Researcher: The target is a bacterial restriction endonuclease, with this sequence: MINWQYFPKSDKIPSHLSELVEVFENHKEKIASENHQFSSDEVLTRLRDGFELIGYKVEKSKKRVDKIQVPVLFGRNGKLDKYFEADGLNEEFKTIIEVEAGRAVANYQFLKDLFQASVMHDIEYLVIAVRNIYKSGRDFEKVISFLDTLYASNRLKLPLSGILIIGY

The starting minibinder is: DDIEDELFEIFSDFMEIQFIIRLIVAFIEAAEKADGEKKEEIKKIIDELFDALIEKINSLVKKIKKFRRRIRRRRRRQ

Structure prediction before any mutation:
């Protein structure tokens, strides 16, 4: 079962993000956390062709040359100086994808995703995919509750047009 | 380049620590405005944010020690 929630809740999900939800839906039998204990890399691999079909560059391996680099600082003559890595990137829609596995909440990986997306150059949308179920935990629901509180507080505004959480 | 990359990693950790602290402040205020079960849920998130903060600080300390060791090696070669 694929679940999702777009933030802020006052806005309709953009169509280019709905296409990402459809990629997850089309592959749910291969990735659903209720049936599989796949690593984030295994989930990413199963989704790669779907992501690429809708215009995303996707990490192909852990080798440096295959990683997706998203600029943070530029150097002389516009050369890339400092960057963070993302699982997937669509430059046209200024969107990054991060696929997390069973440690999304326990290892605080989604907080790192929030921080990094906030300082990346020319990124407007962050997509975080987490498991619906991990051991006895409901990672999707925990991330949703966190973002509900964050968006309600008005004390800290992320420099993002929107965040899409996908539960697989 | 290696030196600058390690400095960026250290700087990035400082920025992330500041980000987590800002989250903690925001959630403390959210908890003050909440009642009942919602308040207790937010307090649990605050505890988790403190855990994240402590873990990141420990990681930063390790990176600073590694960086100092690299600088000491460079001085001995000069």
């Amino acid at each position: 079962m694929i679940n999702w929630q777009y933030f802020p809740k006052s806005d309709k999900i953009p169509s280019h993000l709905s296409e990402l939800v459809e990629v997850f839906e089309n592959h749910k039998e291969k990735i659903a956390s209720e049936n599989h204990q796949f690593s984030s890399d295994e989930v990413l691999t199963r989704l790669r062709d779907g992501f690429e079909l809708i215009g995303y560059k996707v990490e192909k391996s852990k080798k440096r040359v295959d990683k997706i680099q998203v600029p943070v600082l530029f150097g002389r003559n516009g050369k890339l100086d400092k960057y963070f890595e993302a699982d997937g990137l669509n430059e046209e829609f200024k969107t990054i994808i991060e696929v997390e596995a069973g440690r999304a909440v326990a290892n605080y990986q989604f907080l790192k995703d929030l921080f990094q997306a906030s300082v990346m150059h020319d990124i407007e949308y962050l997509v975080i995919a987490v498991r619906n179920i991990y051991k006895s935990g409901r990672d999707f629901e925990k991330v949703i509750s966190f973002l509900d509180t964050l968006y309600a507080s008005n004390r800290l505004k992320l420099p993002l047009s929107g965040i899409l959480i996908i539960g697989y | 380049d290696d030196i600058e990359d390690e400095l960026f990693e250290i700087f990035s950790d400082f920025m992330e620590i500041q980000f987590i602290i800002r989250l903690i402040v925001a959630f403390i205020e959210a908890a003050e405005k909440a009642d009942g079960e919602k308040k207790e849920e937010i307090k649990k998130i605050i505890d988790e944010l403190f855990d994240a903060l402590i873990e990141k600080i420990n990681s930063l300390v390790k990176k600073i020690k590694k960086f100092r060791r690299r600088i000491r090696r460079r001085r001995r070669r000069q």

Modeller: The structures and binding effects discussed here all come from prediction, not measurement.

Researcher: Tell me whether Phe14→Leu leaves the binder holding the target better or worse than the starting design.

Modeller: Neither; predicted binding looks about equal. Position 14, on the binder's first helix, makes no lasting contact with the target as either phenylalanine or leucine, so there is probably little to gain or lose. The starting design remains the incumbent, our best so far.

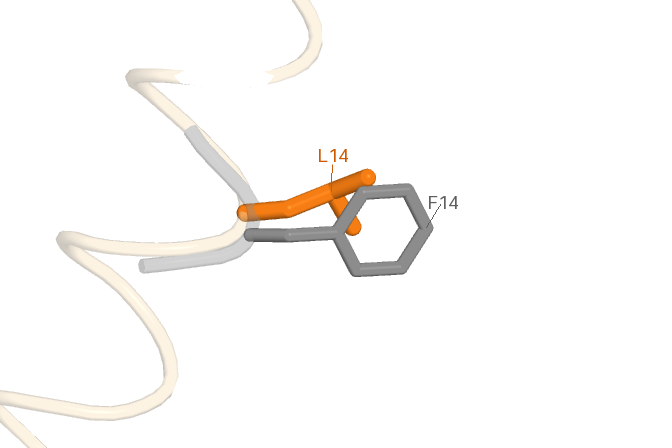
Phe14→Leu, with the old side chain gray and the new one orange; target residues, blue in close-ups, are too distant to appear here. These views use one predicted model apiece and draw its polar contacts as dashes; the text goes by what most predictions agree on, which may be fewer bonds.

Researcher: With Glu16→Tyr, is binding tightened or loosened?

Modeller: Tightened, by the look of the prediction. The glutamate, on the first helix, rests against the target's Phe115. Tyrosine keeps that contact and also reaches the target's Leu111 and Lys112. An aromatic ring plausibly suits these hydrocarbon surfaces, including the lysine's long stem, better than a carboxylate does. This design becomes the incumbent.

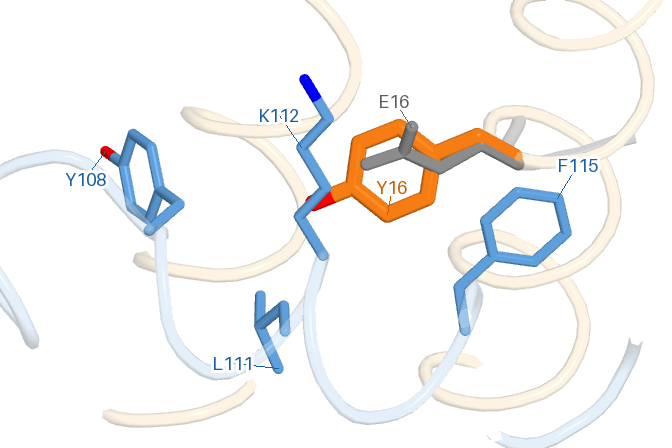
Glu16→Tyr beside the target's Tyr108, Leu111, Lys112 and Phe115.

Researcher: Before I put Phe19→Glu/Leu49→Phe on the order sheet, does it hurt binding?

Modeller: Yes, predicted binding suffers badly. In the incumbent, binder Phe19 nestles against the target's Leu114, Phe115 and Leu158, while Leu49, on the binder's second helix, meets the target's Leu111 and Phe146. The variant cannot be placed reliably, so its contacts are unknown. Burying a charge in that oily patch is a likely cost, but the bulkier residue at 49 could contribute. Neither mutation is kept.

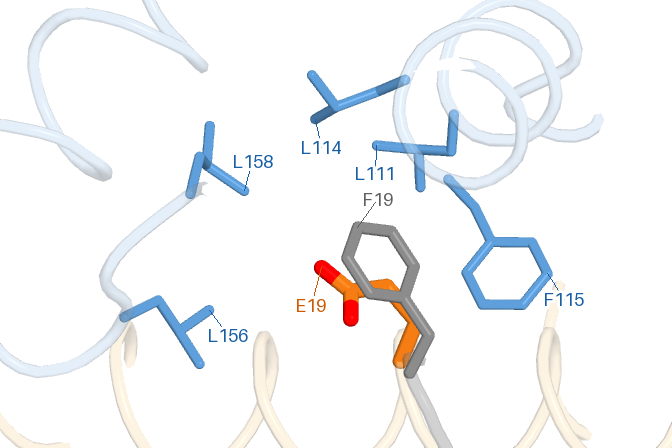
Phe19→Glu with the target's Leu111, Leu114, Phe115, Leu156 and Leu158.

Researcher: Is the Phe19→Ile/Ile42→Leu variant going to bind the target worse?

Modeller: Yes, it is predicted to be far worse, and the incumbent stays. Again there is no trustworthy bound arrangement to inspect. Isoleucine is hydrophobic, but its branched shape may fail to replace the flat ring at 19. Binder Ile42, which lies against the target's Thr149, changes too, so the blame cannot be divided.

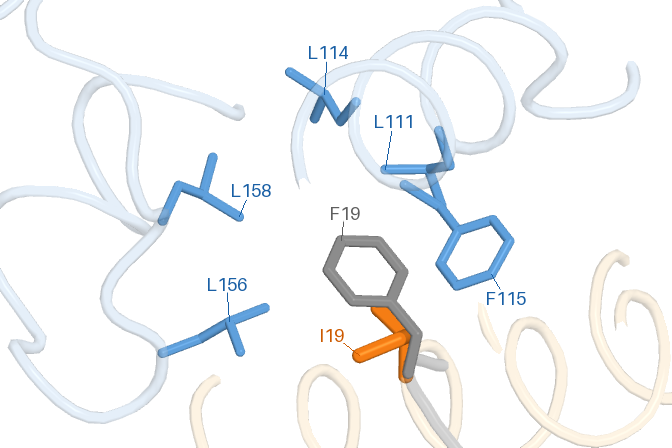
Phe19→Ile among target residues including Leu114, Phe115 and Leu158.

Researcher: Is this binder improved by Phe27→Leu/Glu55→Asp?

Modeller: It appears not; modelled binding worsens. Binder Phe27 spans the target's Phe146, Thr149 and Leu150, whereas leucine reaches only Thr149. Shortening binder Glu55 removes a glancing contact with the target's Tyr108. Elsewhere, binder Leu23 and Leu49 trade the target's Phe146 for other partners, and binder Lys56 approaches the like-charged target Lys112. Losing the ring may unsettle the packing, though this pair alone cannot show that. Both mutations are dropped.

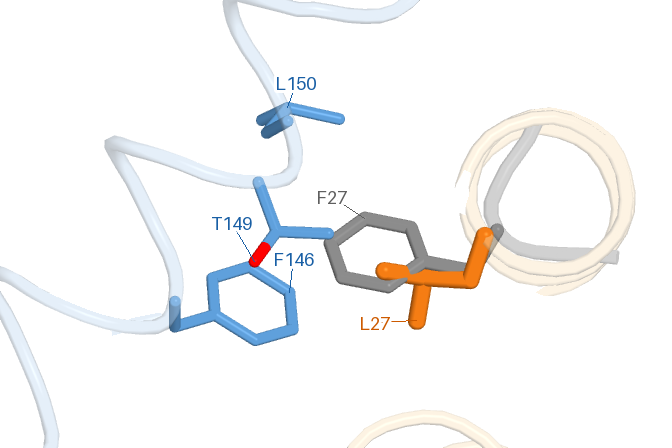
Phe27→Leu facing the target's Phe146, Thr149 and Leu150.

Researcher: Tell me if Glu55→Ala compromises binding.

Modeller: No, predicted binding is intact. The glutamate only grazes the target's Tyr108, and alanine has no steady partner, suggesting that this contact matters little. With no gain, the incumbent stands.

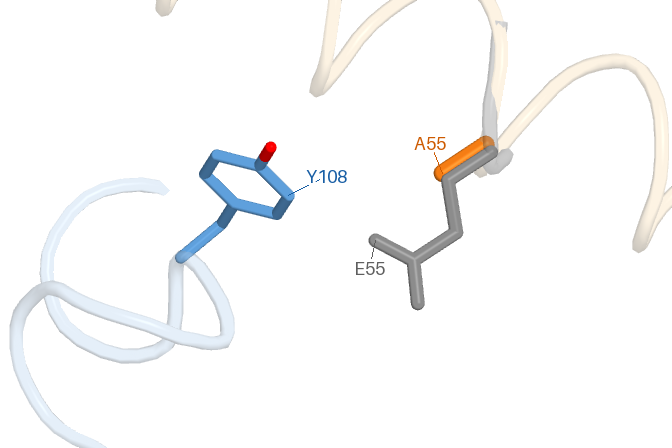
Glu55→Ala near the target's Tyr108.

Researcher: Does Phe27→Leu alone leave binding better or worse than the incumbent's?

Modeller: Worse, in the prediction. Leucine again retains the target's Thr149 while losing Phe146 and Leu150, and binder Leu49 also loses the target's Phe146. This mutation is thus enough to do harm without any change at 55. I infer that the ring helps seat both binder helices around Phe146. The binder keeps Phe27.

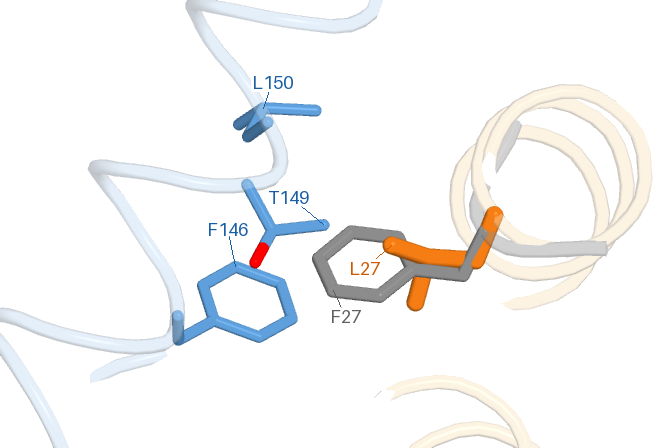
Phe27→Leu on its own, with the target's Phe146, Thr149 and Leu150.

Researcher: With Phe19→Met/Glu29→Arg, is binding tightened or loosened?

Modeller: Loosened, going by the model. Methionine at 19 holds on to the target's Phe115 but gives up Leu114 and Leu158. At 29, a salt bridge to the target's Arg155 gives way to two positive side chains lying together. Binder Tyr16 gains a hydrogen bond to the backbone of the target's Lys112, while binder Ala26 slips off Arg155. Thinner packing and charge repulsion could each explain the loss, and neither mutation goes forward.

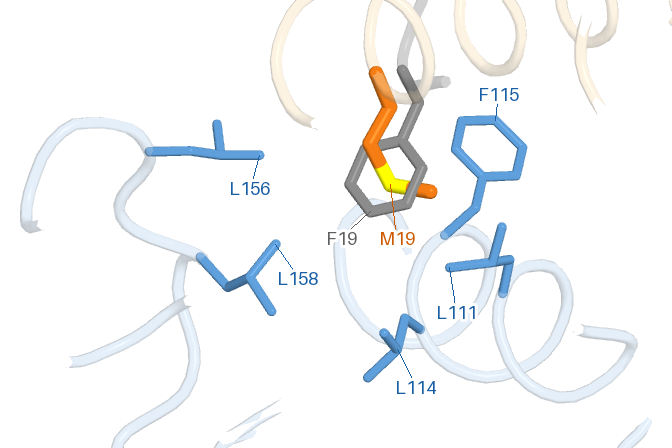
Phe19→Met with target residues including Leu114, Phe115 and Leu158.

Researcher: Before I order Phe27→Met/Glu41→Asp, tell me: does it hurt binding?

Modeller: Yes, binding is expected to suffer, so the incumbent stays. The contacts don't explain this well, since methionine touches the same target residues as the ring: Phe146, Thr149 and Leu150. Aspartate at 41 loses a faint contact with the target's Ser145, and binder Ala26 again leaves the target's Arg155. A flexible chain may substitute poorly for a rigid ring, but the two mutations are not separated here.

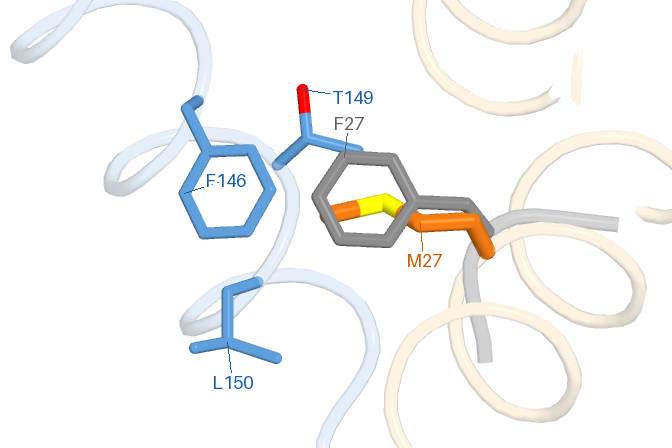
Phe27→Met against the target's Phe146, Thr149 and Leu150.

Researcher: Is the Ser12→Met variant going to bind worse?

Modeller: No, better, according to the prediction. Both side chains sit on the target's Phe84, a strand residue, and binder Phe8 gives up its own contact with that ring. Position 12 gains no new partner, but a long, nonpolar methionine may cover the ring more effectively than a small, polar serine. Met12 joins Tyr16 in the incumbent.

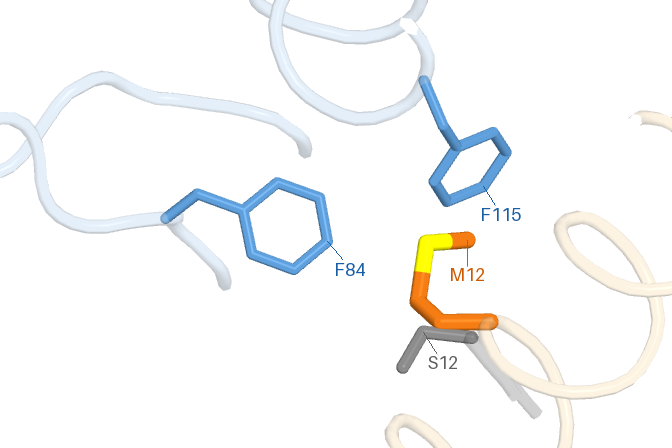
Ser12→Met with the target's Phe84 and Phe115.

Researcher: Is the binder improved by Ile45→Thr/Ala52→Leu?

Modeller: It appears so; computed binding strengthens. Both second-helix positions keep their target partners, Phe146 for 45 and Tyr108 for 52. Binder Glu48 now lies against Tyr108 and hydrogen-bonds to it, and the target's Leu111 gains binder Leu23 while losing binder Leu49. The larger side chain at 52 may help the helix settle around Tyr108, but neither mutation can take sole credit. Both enter the incumbent.

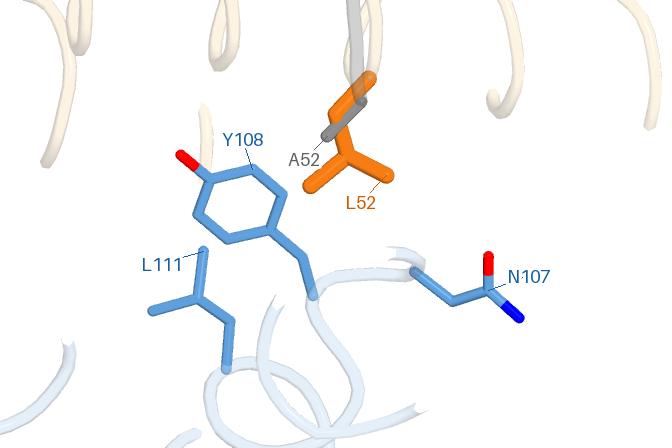
Ala52→Leu beside the target's Asn107, Tyr108 and Leu111.

Researcher: Tell me if Glu4→Lys compromises binding.

Modeller: No, modelled binding is about the same. The glutamate sits near the target's negatively charged Asp81, whereas lysine just brushes the target's Lys82. Removing a repulsion might seem helpful, but charges near the binder's end are probably well screened by water. The incumbent retains Glu4.

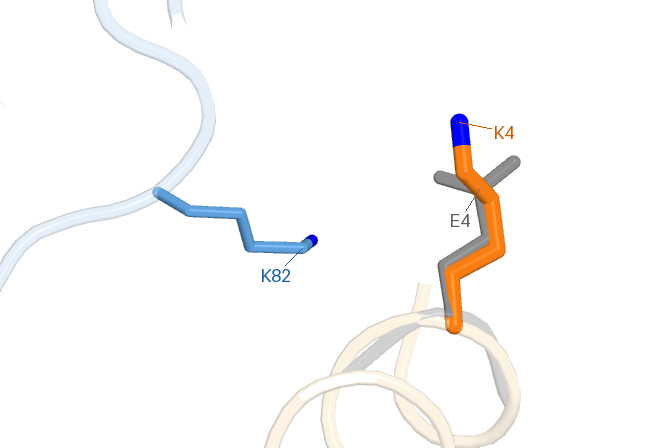
Glu4→Lys near the target's Lys82.

Researcher: Tell me whether Leu23→Val/Ala26→Ile binds better or worse than the incumbent.

Modeller: Better, as predicted. Alanine at 26 only skims the target's Ser153 and Arg155, while isoleucine presses against both, plus Leu150 and Leu156. One helical turn away, the smaller valine keeps the target's Phe146 and Leu150 but releases Leu111 and Leu156.

Nearby, binder Phe19 picks up the target's Leu111 and binder Leu49 its Tyr108, while binder Arg22, Phe27 and Ile42 lose the target's Leu156, Leu150 and Thr149, respectively. Shrinking one side chain may make room for the other to grow, although their separate effects are unknown. The pair is carried forward.

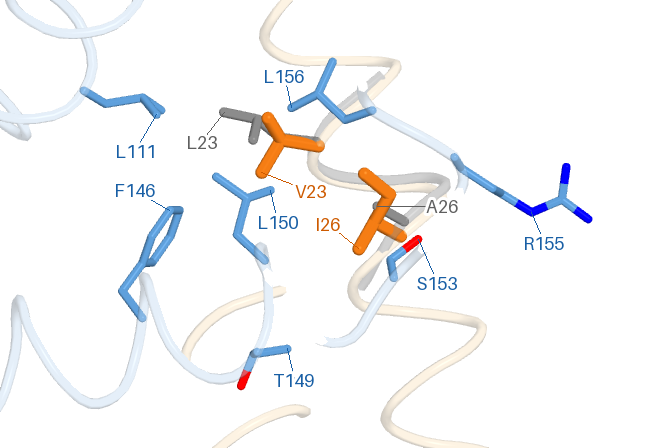
Leu23→Val/Ala26→Ile with target residues including Phe146, Leu150, Ser153, Arg155 and Leu156.

Researcher: With Asp5→Asn, is binding tightened or loosened?

Modeller: Seemingly neither, in the model. A salt bridge to the target's Lys82 becomes a hydrogen bond to the same residue, so a neutral polar partner apparently serves about as well. The incumbent is unchanged.

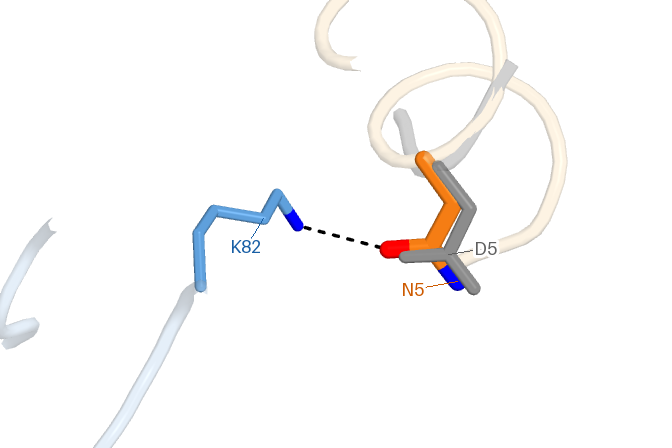
Asp5→Asn beside the target's Lys82.

Researcher: Before Phe19→Lys/Ile26→Met goes on the order sheet, does it hurt binding?

Modeller: Yes, predicted binding suffers severely. The incumbent's Phe19 lies among the target's Leu111, Leu114 and Phe115, and binder Ile26 fits against the target's Leu150 and the following loop. No dependable placement emerges for the variant. Lysine would bring a charge into a hydrophobic patch, a plausible cause, though methionine might also spoil the fit at 26. Neither is adopted.

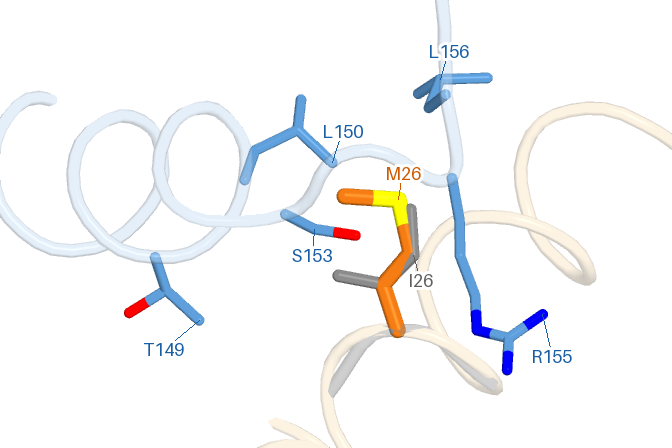
Ile26→Met, laid onto the earlier design's pose, with the target's Thr149, Leu150, Ser153, Arg155 and Leu156.

Researcher: Which design comes out best overall?

Modeller: The one carrying Ser12→Met/Glu16→Tyr/Leu23→Val/Ala26→Ile/Ile45→Thr/Ala52→Leu. It is predicted to bind far better than the start, with a confidently modelled interface. Its sequence is: DDIEDELFEIFMDFMYIQFIIRVIVIFIEAAEKADGEKKEEIKKTIDELFDLLIEKINSLVKKIKKFRRRIRRRRRRQ

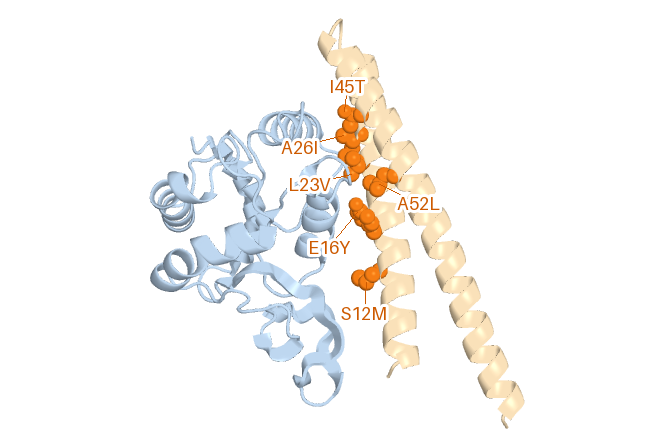
The final complex, with the target pale blue, the binder pale orange and side chains that differ from the start as orange spheres.

Researcher: What does this target want from a binder?

Modeller: The predictions favor a well-fitted hydrophobic stripe along the binder's first helix. That means methionine at 12 on the target's Phe84, and aromatic rings at 16 and 19 around its Leu111 and Phe115, with binder Tyr16 also hydrogen-bonding to the target backbone. Further along, they favor compact valine at 23 paired with isoleucine at 26 around the target's Leu150, and phenylalanine at 27 on its Phe146.

On the second helix, they favor Thr45 and Leu52 together, with binder Glu48, Leu49 and Leu52 gathered around the target's Tyr108. Binder Glu29 seems worth keeping opposite the target's Arg155, though its effect is never isolated. The substitutions at binder positions 4, 5, 14 and 55 make little predicted difference.

The main thing to avoid is giving up the binder's rings at 19 and 27. Every design that replaces either fares worse in prediction, even with a hydrophobic substitute, although only Phe27→Leu shows that cost on its own.